# A minibinder against a DUF1801 domain-containing protein

The starting design is a 64-residue minibinder that sets three helices and their adjoining loops against a loop-rich surface of its target, a DUF1801 domain-containing protein from Roseibium.

Target sequence: MDQEATADRQPYAEMPDPVQPVADYLSGCPAAVRKGLMDLRALGYQVAGEDARIGPLHETLKWGEPSYLTDVTRSGTTLRLAAKKTMPDTYGLFFNCRTSIAERVTDLYPNTFVFDGKRGLLFSAGRELPVEEVKACISLVLTYRLGGLF

Starting binder sequence: QRIDLSKLDDVEADDLLERIARRRGMTEEQFKAFLKRNYGIDLDEIAPIEFLYENPELVRRLMQ

The two are predicted to dock like this:
């Protein structure tokens, strides 16, 4: 009943609970990392709910990483959310390294993000996300096939 | 039946690697450990699309 009044302000009708494999993945993360990943996940569903071109997201695990596919509309490339296991208290959002997404994000937000090469954006657990900038990046990922950036 | 690895998208790359692991009788976790142990490739640090793109010769060998 009160989840609609959360700090995230959930404009979509309903964010689904994580599918069991993703729930298991999240339960294995340190609490601060899990919160960061859940925040990114919520932003993913928010972006999809605000842009009808994206449609429903298919949540699954791909090679052990929570993954969000646009299989119905085929609007984008896969959004992946995962802990950065080789770095303490670090998590991120990841995407196809062969796209122009990392270059575009750098052009739009030259001072906002820490990059994992061309494959993703890294965040420190316990710090607030730059919500609007993250949503813009998620939108680039999830609309990439619509003639996105290049 | 030659696959042009440079034309696969990320979904196709994930699926191809799943098929390779399955044909070798391995779970995903076993295959990740196999790649790390035998080739120094860490699928916790790179995605399948990056692995396929950077290691086409190894991928073709593993497909056989």
């Amino acid at each position: 009943m009160d989840q609609e009044a959360t700090a995230d302000r959930q404009p979509y009708a309903e964010m689904p609970d994580p599918v069991q494999p993703v729930a298991d993945y999240l339960s294995g993360c340190p609490a601060a990392v899990r919160k960061g990943l859940m925040d990114l996940r919520a932003l993913g569903y928010q972006v999809a709910g605000e842009d009808a071109r994206i449609g429903p997201l298919h949540e699954t695990l791909k090679w052990g990483e929570p993954s969000y596919l646009t299989d119905v509309t085929r609007s984008g490339t896969t959004l992946r959310l995962a802990a950065k296991k080789t770095m303490p208290d670090t998590y991120g959002l990841f995407f196809n390294c062969r796209t122009s997404i990392a270059e575009r994000v750098t052009d739009l937000y030259p001072n906002t993000f820490v990059f994992d090469g061309k494959r993703g954006l890294l965040f420190s657990a316990g710090r607030e996300l730059p919500v609007e900038e993250v949503k813009a990046c998620i939108s680039l990922v999830l609309t990439y096939r619509l003639g996105g950036l290049f | 039946q030659r696959i042009d690895l440079s034309k696969l998208d990320d979904v196709e790359a994930d699926d191809l690697l799943e098929r390779i692991a399955r044909r070798r009788g391995m779970t995903e976790e076993q295959f990740k450990a196999f790649l790390k142990r035998n080739y120094g490739i860490d699928l916790d640090e790179i995605a399948p699309i990056e692995f396929l793109y950077e290691n086409p010769e190894l991928v073709r060998r593993l497909m056989q």

Side chains from all three binder helices surround the target's Trp63. Helix 1 also presents acidic residues to target Lys62 and Arg80, the loop before helix 3 meets target Lys84, Lys85 and Thr86, and helix 3 lies along target Asn96 to Arg98.

All structures and binding outcomes here are computed predictions, not measurements. Each mutant is built on and compared with the reference, the best design so far. Mutations are always in the binder.

## Helix 1 and the loop before helix 3

Q: Leu17 rests against target Trp63, and Ala47 only grazes target Arg119. How does predicted binding shift, if at all, with Leu17Met + Ala47Tyr?

A: It doesn't shift appreciably, so the starting design remains the reference. Met17 still meets Trp63, while Tyr47 hydrogen-bonds to target Glu65 and Arg119. Losses may offset this gain: backbone hydrogen bonds to target Trp63 and Arg98 disappear, and binder Asp44 and Glu45 come near acidic target residues.

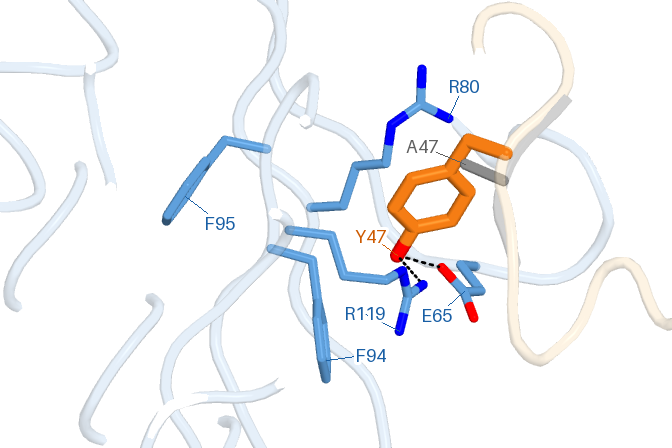
Ala47Tyr, with the old side chain in gray, the new one in orange, and target Glu65, Arg80, Phe94, Phe95 and Arg119 in blue. Each close-up shows one of several predicted models, with close polar atoms joined by dashes; only those that persist from model to model count as bonds in the text.

Q: Ala47 offers target Arg119 just a methyl group. Verdict on Ala47Gln?

A: Beneficial in the prediction, and this mutant becomes the reference. Gln47 hydrogen-bonds to the backbone of target Phe95 and Cys97 and lies against Cys97 and Arg119. Its amide probably satisfies backbone groups that alanine can neither reach nor bond with.

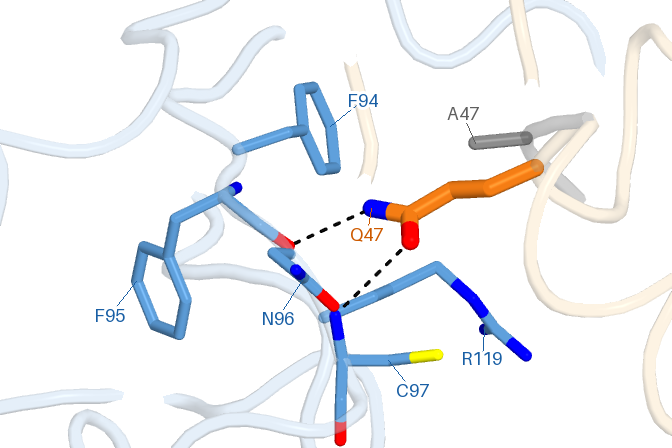
Ala47Gln beside target Phe95, Cys97 and Arg119.

Q: Leu17 lines the pocket for target Trp63. Is Leu17Phe predicted to bind more tightly than the reference?

A: No, far less tightly. Phe17 still touches Trp63, but binder Asp14 and Asp15 lose contact with target Lys62. The rigid ring may displace helix 1 where flexible methionine can adapt.

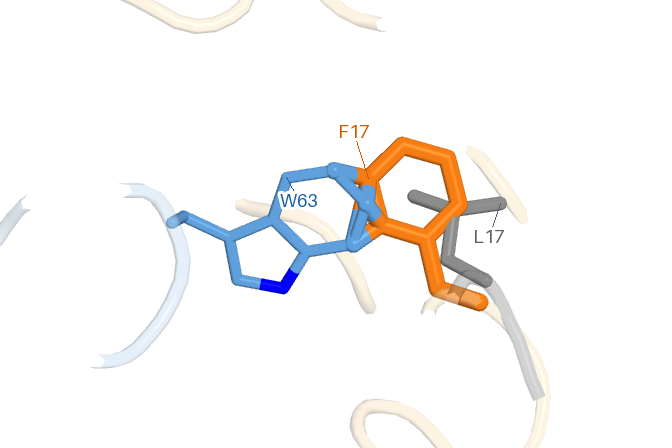
Leu17Phe beside target Trp63.

Q: Asp10 hydrogen-bonds to target Thr77 and Thr78, forms a salt bridge with Arg80 and touches Asn96. How does modelled binding respond to Asp10Gln?

A: It shifts downward. Gln10 touches Thr78 and Asn96 but makes neither the hydrogen bonds nor the salt bridge. This polar site appears to suit a short, negatively charged side chain.

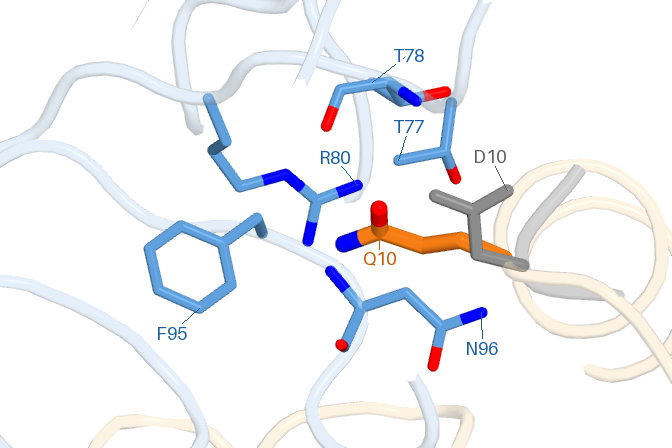
Asp10Gln among target Thr77, Thr78, Arg80 and Asn96.

Q: Ala21 makes glancing contact with target Trp63. Verdict on Ala21Lys?

A: Strongly detrimental to predicted binding. Lys21 reaches Trp63, but binder Glu18 loses that contact, and helix 1 loses the salt bridges from Asp14 and Asp15 to target Arg80 and Lys62. The long lysine may crowd the helix, at a cost that new contacts with target Asn96 and Cys97 do not repay.

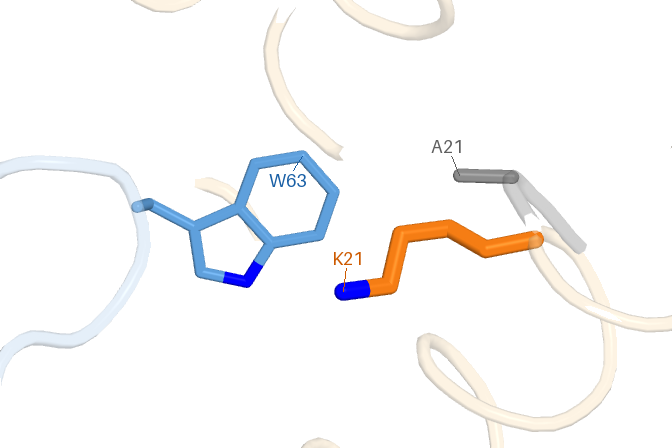
Ala21Lys beside target Trp63.

## Helix 3 and the margins of the interface

Q: Tyr53 leans on target Arg98. Is Tyr53Val expected to bind more tightly than the reference?

A: Yes, more tightly, and it is carried forward. Val53 keeps the Arg98 contact, while binder Glu45 gains a backbone hydrogen bond to target Arg119 and binder Glu50 settles against the same arginine. A smaller side chain may let this region seat more closely.

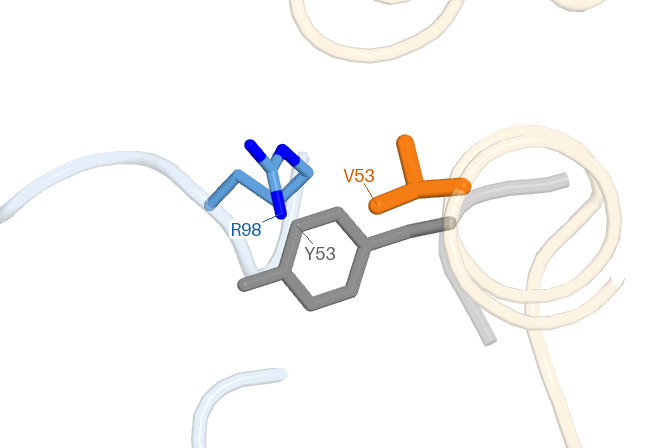
Tyr53Val beside target Arg98.

Q: Gln30 has no lasting contact with the target, whereas Ile49 touches its Asn96 and Arg98. Does Gln30Glu + Ile49Val shift predicted binding?

A: It stays about level, and the reference is unchanged. Glu30 remains off the interface, and Val49 keeps both contacts, suggesting that a smaller branched hydrocarbon can serve. Among other rearrangements, binder Asp15 loses its salt bridge and binder Lys32 gains a hydrogen bond to the backbone of target Trp63.

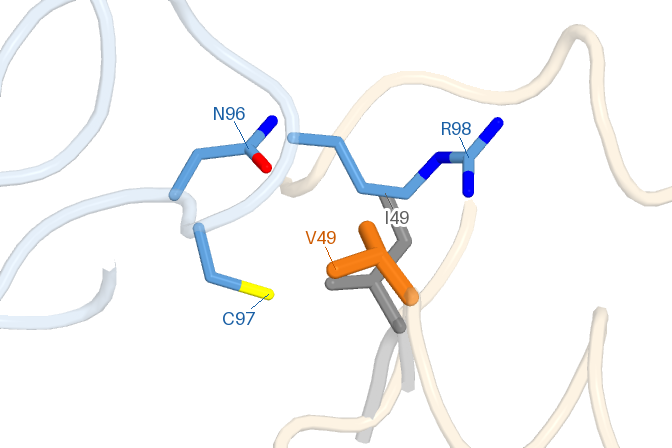
Ile49Val beside target Asn96, Cys97 and Arg98.

Q: Arg19, on helix 1, has no regular partner on the target. Verdict on Arg19Glu?

A: Detrimental, as computed. Glu19 finds no partner either, and binder Glu50 no longer rests on target Arg119. Local contacts do not explain the result, though another negative charge might unsettle this already acidic helix.

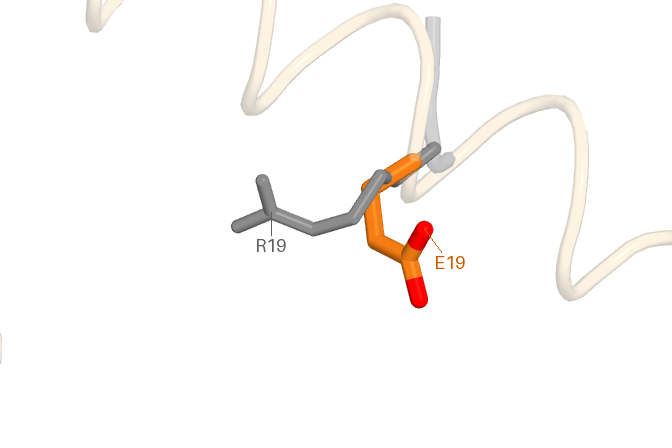
Arg19Glu, with no target residue near enough to be drawn.

Q: Gln30 lies off the interface, and Asp44 forms a salt bridge with target Lys85. Is Gln30Glu + Asp44Arg predicted to bind more tightly than the reference?

A: Yes, more tightly, and both mutations join the reference. Arg44 gives up the salt bridge and lies against target Thr86, while Glu30 stays out of contact. Binder Lys32 replaces Glu28 in hydrogen-bonding to the backbone of target Trp63 and no longer sits near Lys85. That relief of repulsion may outweigh the losses, which include a salt bridge from binder Glu18 to target Lys62. Neither mutation is tested alone, so the credit belongs to the pair.

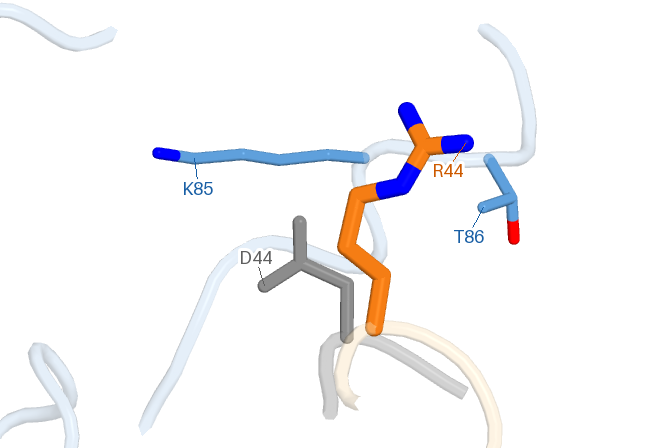
Asp44Arg beside target Lys85 and Thr86.

## The polar contacts and the pocket for Trp63

Q: Asp10 bonds to target Thr77, Thr78 and Arg80. Which way, if any, does Asp10Arg move predicted binding?

A: Sharply downward. The binder can no longer be placed reliably on the target. Arginine is probably too long for the site, and Arg80 would be expected to repel it.

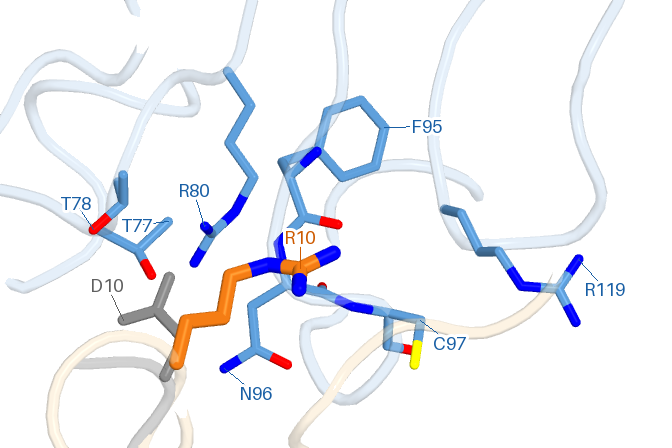
Asp10Arg overlaid on the earlier design's pose, near target Thr77, Thr78, Arg80 and Asn96.

Q: Glu28 touches target Trp63, and Gln47 bonds to the backbone of target Phe95 and Cys97. Verdict on Glu28Val + Gln47Met?

A: Strongly detrimental in the model. Val28 still meets Trp63, although binder Asp14 loses its hold on that residue. Met47 lies against target Arg80 and Arg119 but lacks the amide's hydrogen bonds. Their loss plausibly contributes, but the two mutations' effects cannot be separated.

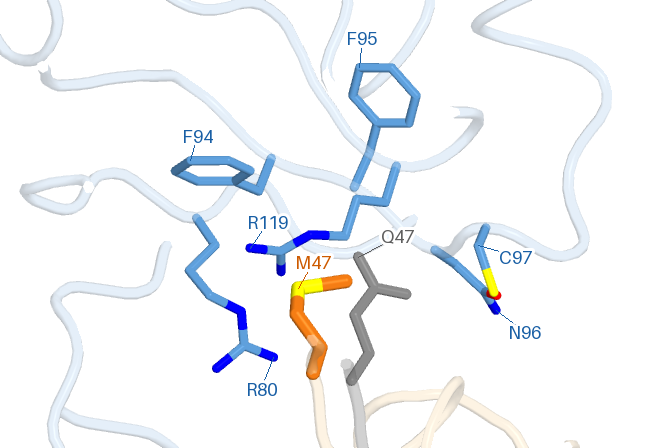
Gln47Met among target Arg80, Phe95, Cys97 and Arg119.

Q: Phe31 presses against target Trp63. Is Phe31Leu expected to bind more tightly than the reference?

A: No, less tightly. Leu31 still reaches Trp63, but binder Leu43 no longer does. The smaller side chain probably leaves a looser pocket around the indole ring.

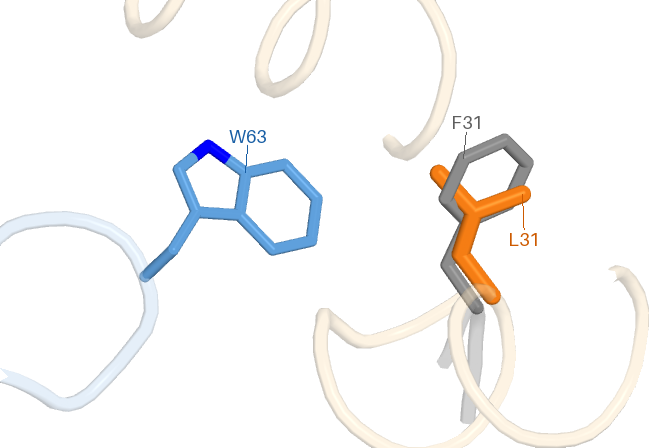
Phe31Leu beside target Trp63.

Q: Asp15 forms a salt bridge with target Lys62. How does computed binding shift, if at all, with Asp15Asn?

A: It hardly shifts, and the reference keeps Asp15. Asn15 hydrogen-bonds to the same lysine, so a neutral polar partner seems sufficient here.

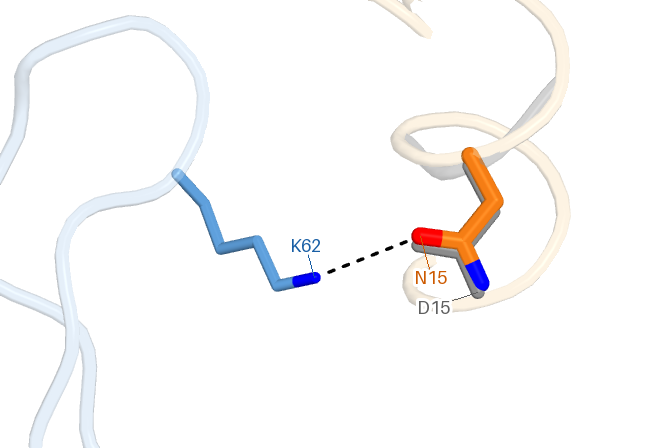
Asp15Asn beside target Lys62.

Q: Lys32 lies along target Trp63 and hydrogen-bonds to its backbone. Verdict on Lys32Arg?

A: Detrimental to predicted binding. Arg32 makes no persistent target contact, and binder Arg44 leaves target Thr86. Since the charge is unchanged, the likely cause is shape: the broad guanidinium group may not fit where lysine's amine does.

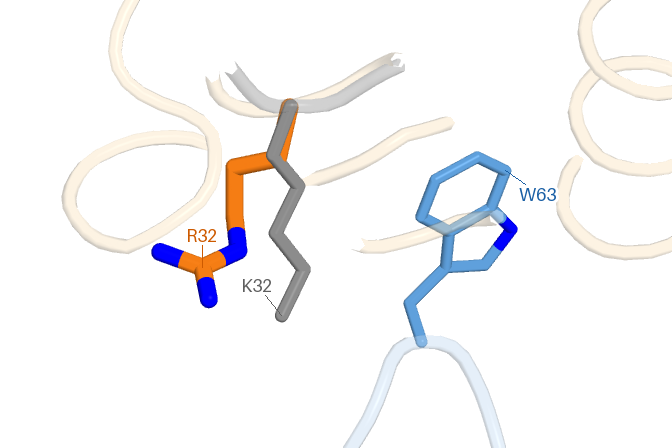
Lys32Arg beside target Trp63.

## Across the target's loops

Q: Ile49 rests on target Arg98. Is Ile49Asp predicted to bind more tightly than the reference?

A: No, far less tightly, and no dependable complex emerges. Although aspartate could in principle pair with arginine, this position seems to need nonpolar contact, which isoleucine and valine both supply.

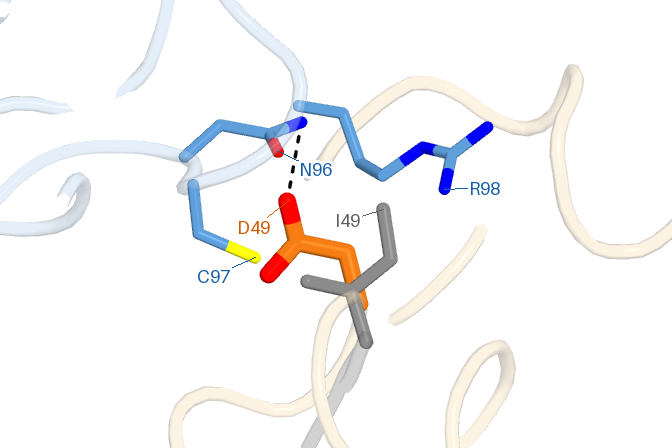
Ile49Asp beside target Asn96, Cys97 and Arg98.

Q: Phe31 borders target Trp63, and Gln47 bonds to the target backbone at Phe95 and Cys97. How does modelled binding respond to Phe31Ile + Gln47Glu?

A: It falls steeply, leaving the binder's placement uncertain. Isoleucine lacks the flat ring, and a charged glutamate cannot donate a hydrogen bond as glutamine does. Either change, or both, could be responsible.

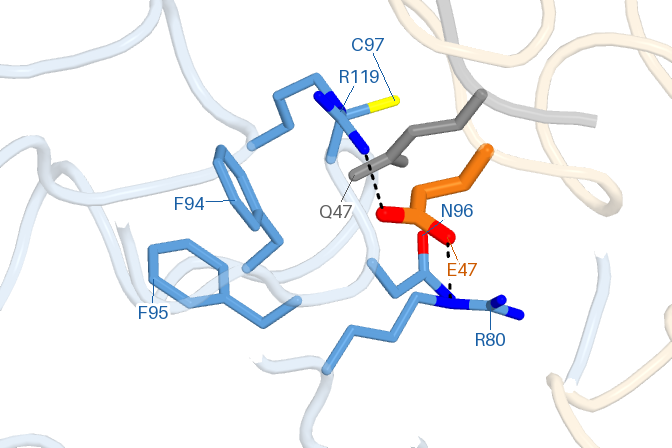
Gln47Glu among target Arg80, Phe95, Cys97 and Arg119.

Q: Asp10 still engages target Thr77, Thr78 and Arg80. Verdict on Asp10Gln, now that the reference includes Gln30Glu + Asp44Arg + Tyr53Val?

A: Strongly detrimental in the prediction, more so than before, with no trustworthy bound arrangement. Losing the carboxylate is again the likely cause, though the contacts do not explain the larger penalty.

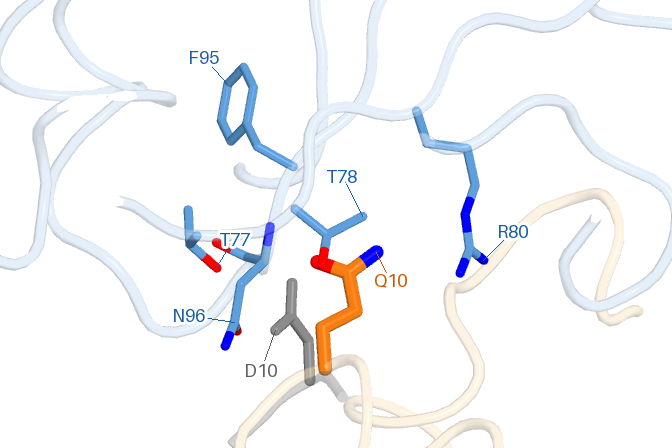
Asp10Gln near target Thr77, Thr78, Arg80 and Asn96.

Q: Phe31 sets its ring against target Trp63. Is Phe31Tyr expected to bind more tightly than the reference?

A: No, far less tightly. Tyr31 keeps the contact, and binder Glu28 even gains a hydrogen bond to the Trp63 backbone, so the contacts leave the drop unexplained. The pocket may have no room or partner for the hydroxyl.

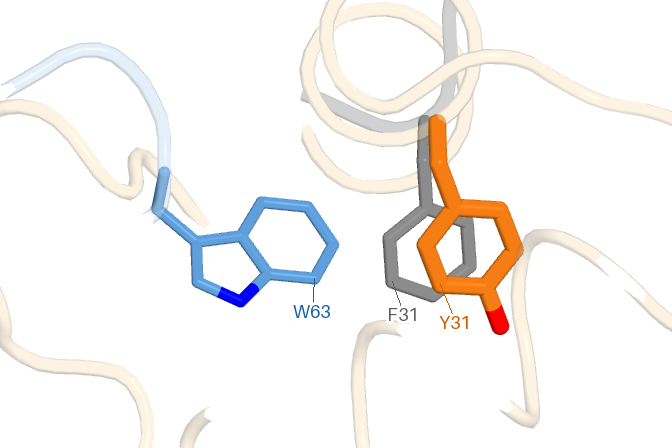
Phe31Tyr beside target Trp63.

Q: Glu28 flanks target Trp63, while Glu45 forms a salt bridge with target Lys84, a hydrogen bond to Thr86 and a backbone hydrogen bond to Arg119. Does Glu28Gly + Glu45Gln shift predicted binding?

A: It shifts far downward, and the model finds no convincing way to seat the binder. Glycine removes a side chain from the pocket and may weaken helix 2, while glutamine removes the charge facing Lys84. Their separate shares are unknown.

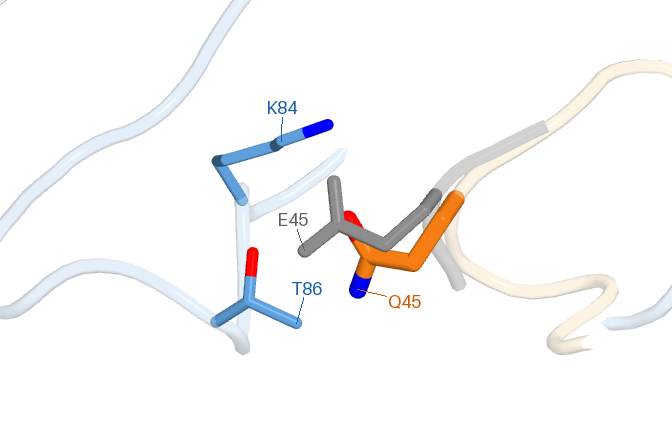
Glu45Gln overlaid on the earlier design's pose, beside target Lys84 and Thr86.

## The whole interface

The best design carries Gln30Glu + Asp44Arg + Ala47Gln + Tyr53Val. It is predicted to bind far better than the starting design, and its interface is modelled with confidence.

Final binder sequence: QRIDLSKLDDVEADDLLERIARRRGMTEEEFKAFLKRNYGIDLREIQPIEFLVENPELVRRLMQ

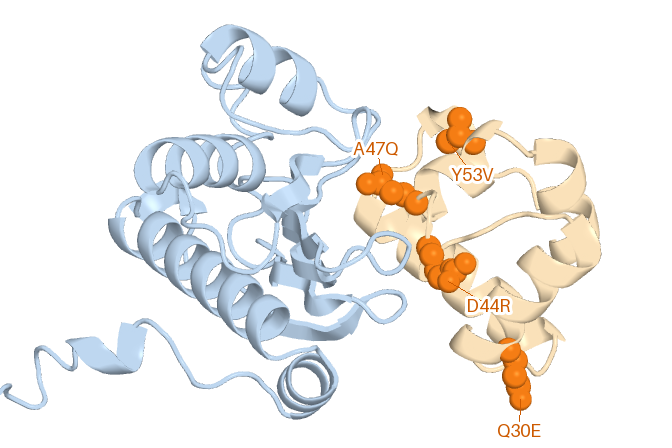
The final complex, with the target in pale blue, the binder in pale orange and side chains that differ from the start as orange spheres.

The predictions favor a closely fitted pocket around target Trp63, with binder Phe31 and Lys32, a leucine or perhaps methionine at 17, and a small residue at 21. They also favor aspartate at binder position 10, facing target Thr77, Thr78 and Arg80, whereas position 15 can meet target Lys62 with either an acid or an amide.

Further along the binder, they favor glutamine at 47 to bond with the target backbone, and branched nonpolar side chains at 49 and 53 against target Arg98. Binder Glu30 and Arg44 are supported only as a pair, as is keeping Glu28 and Glu45.

The changes to avoid, on these predictions, are an aromatic ring at 17, a long side chain at 21, glutamine or arginine at 10, and negative charge at 19 or 49. Around the target's tryptophan, even swaps as conservative as Phe31Tyr and Lys32Arg are expected to weaken binding.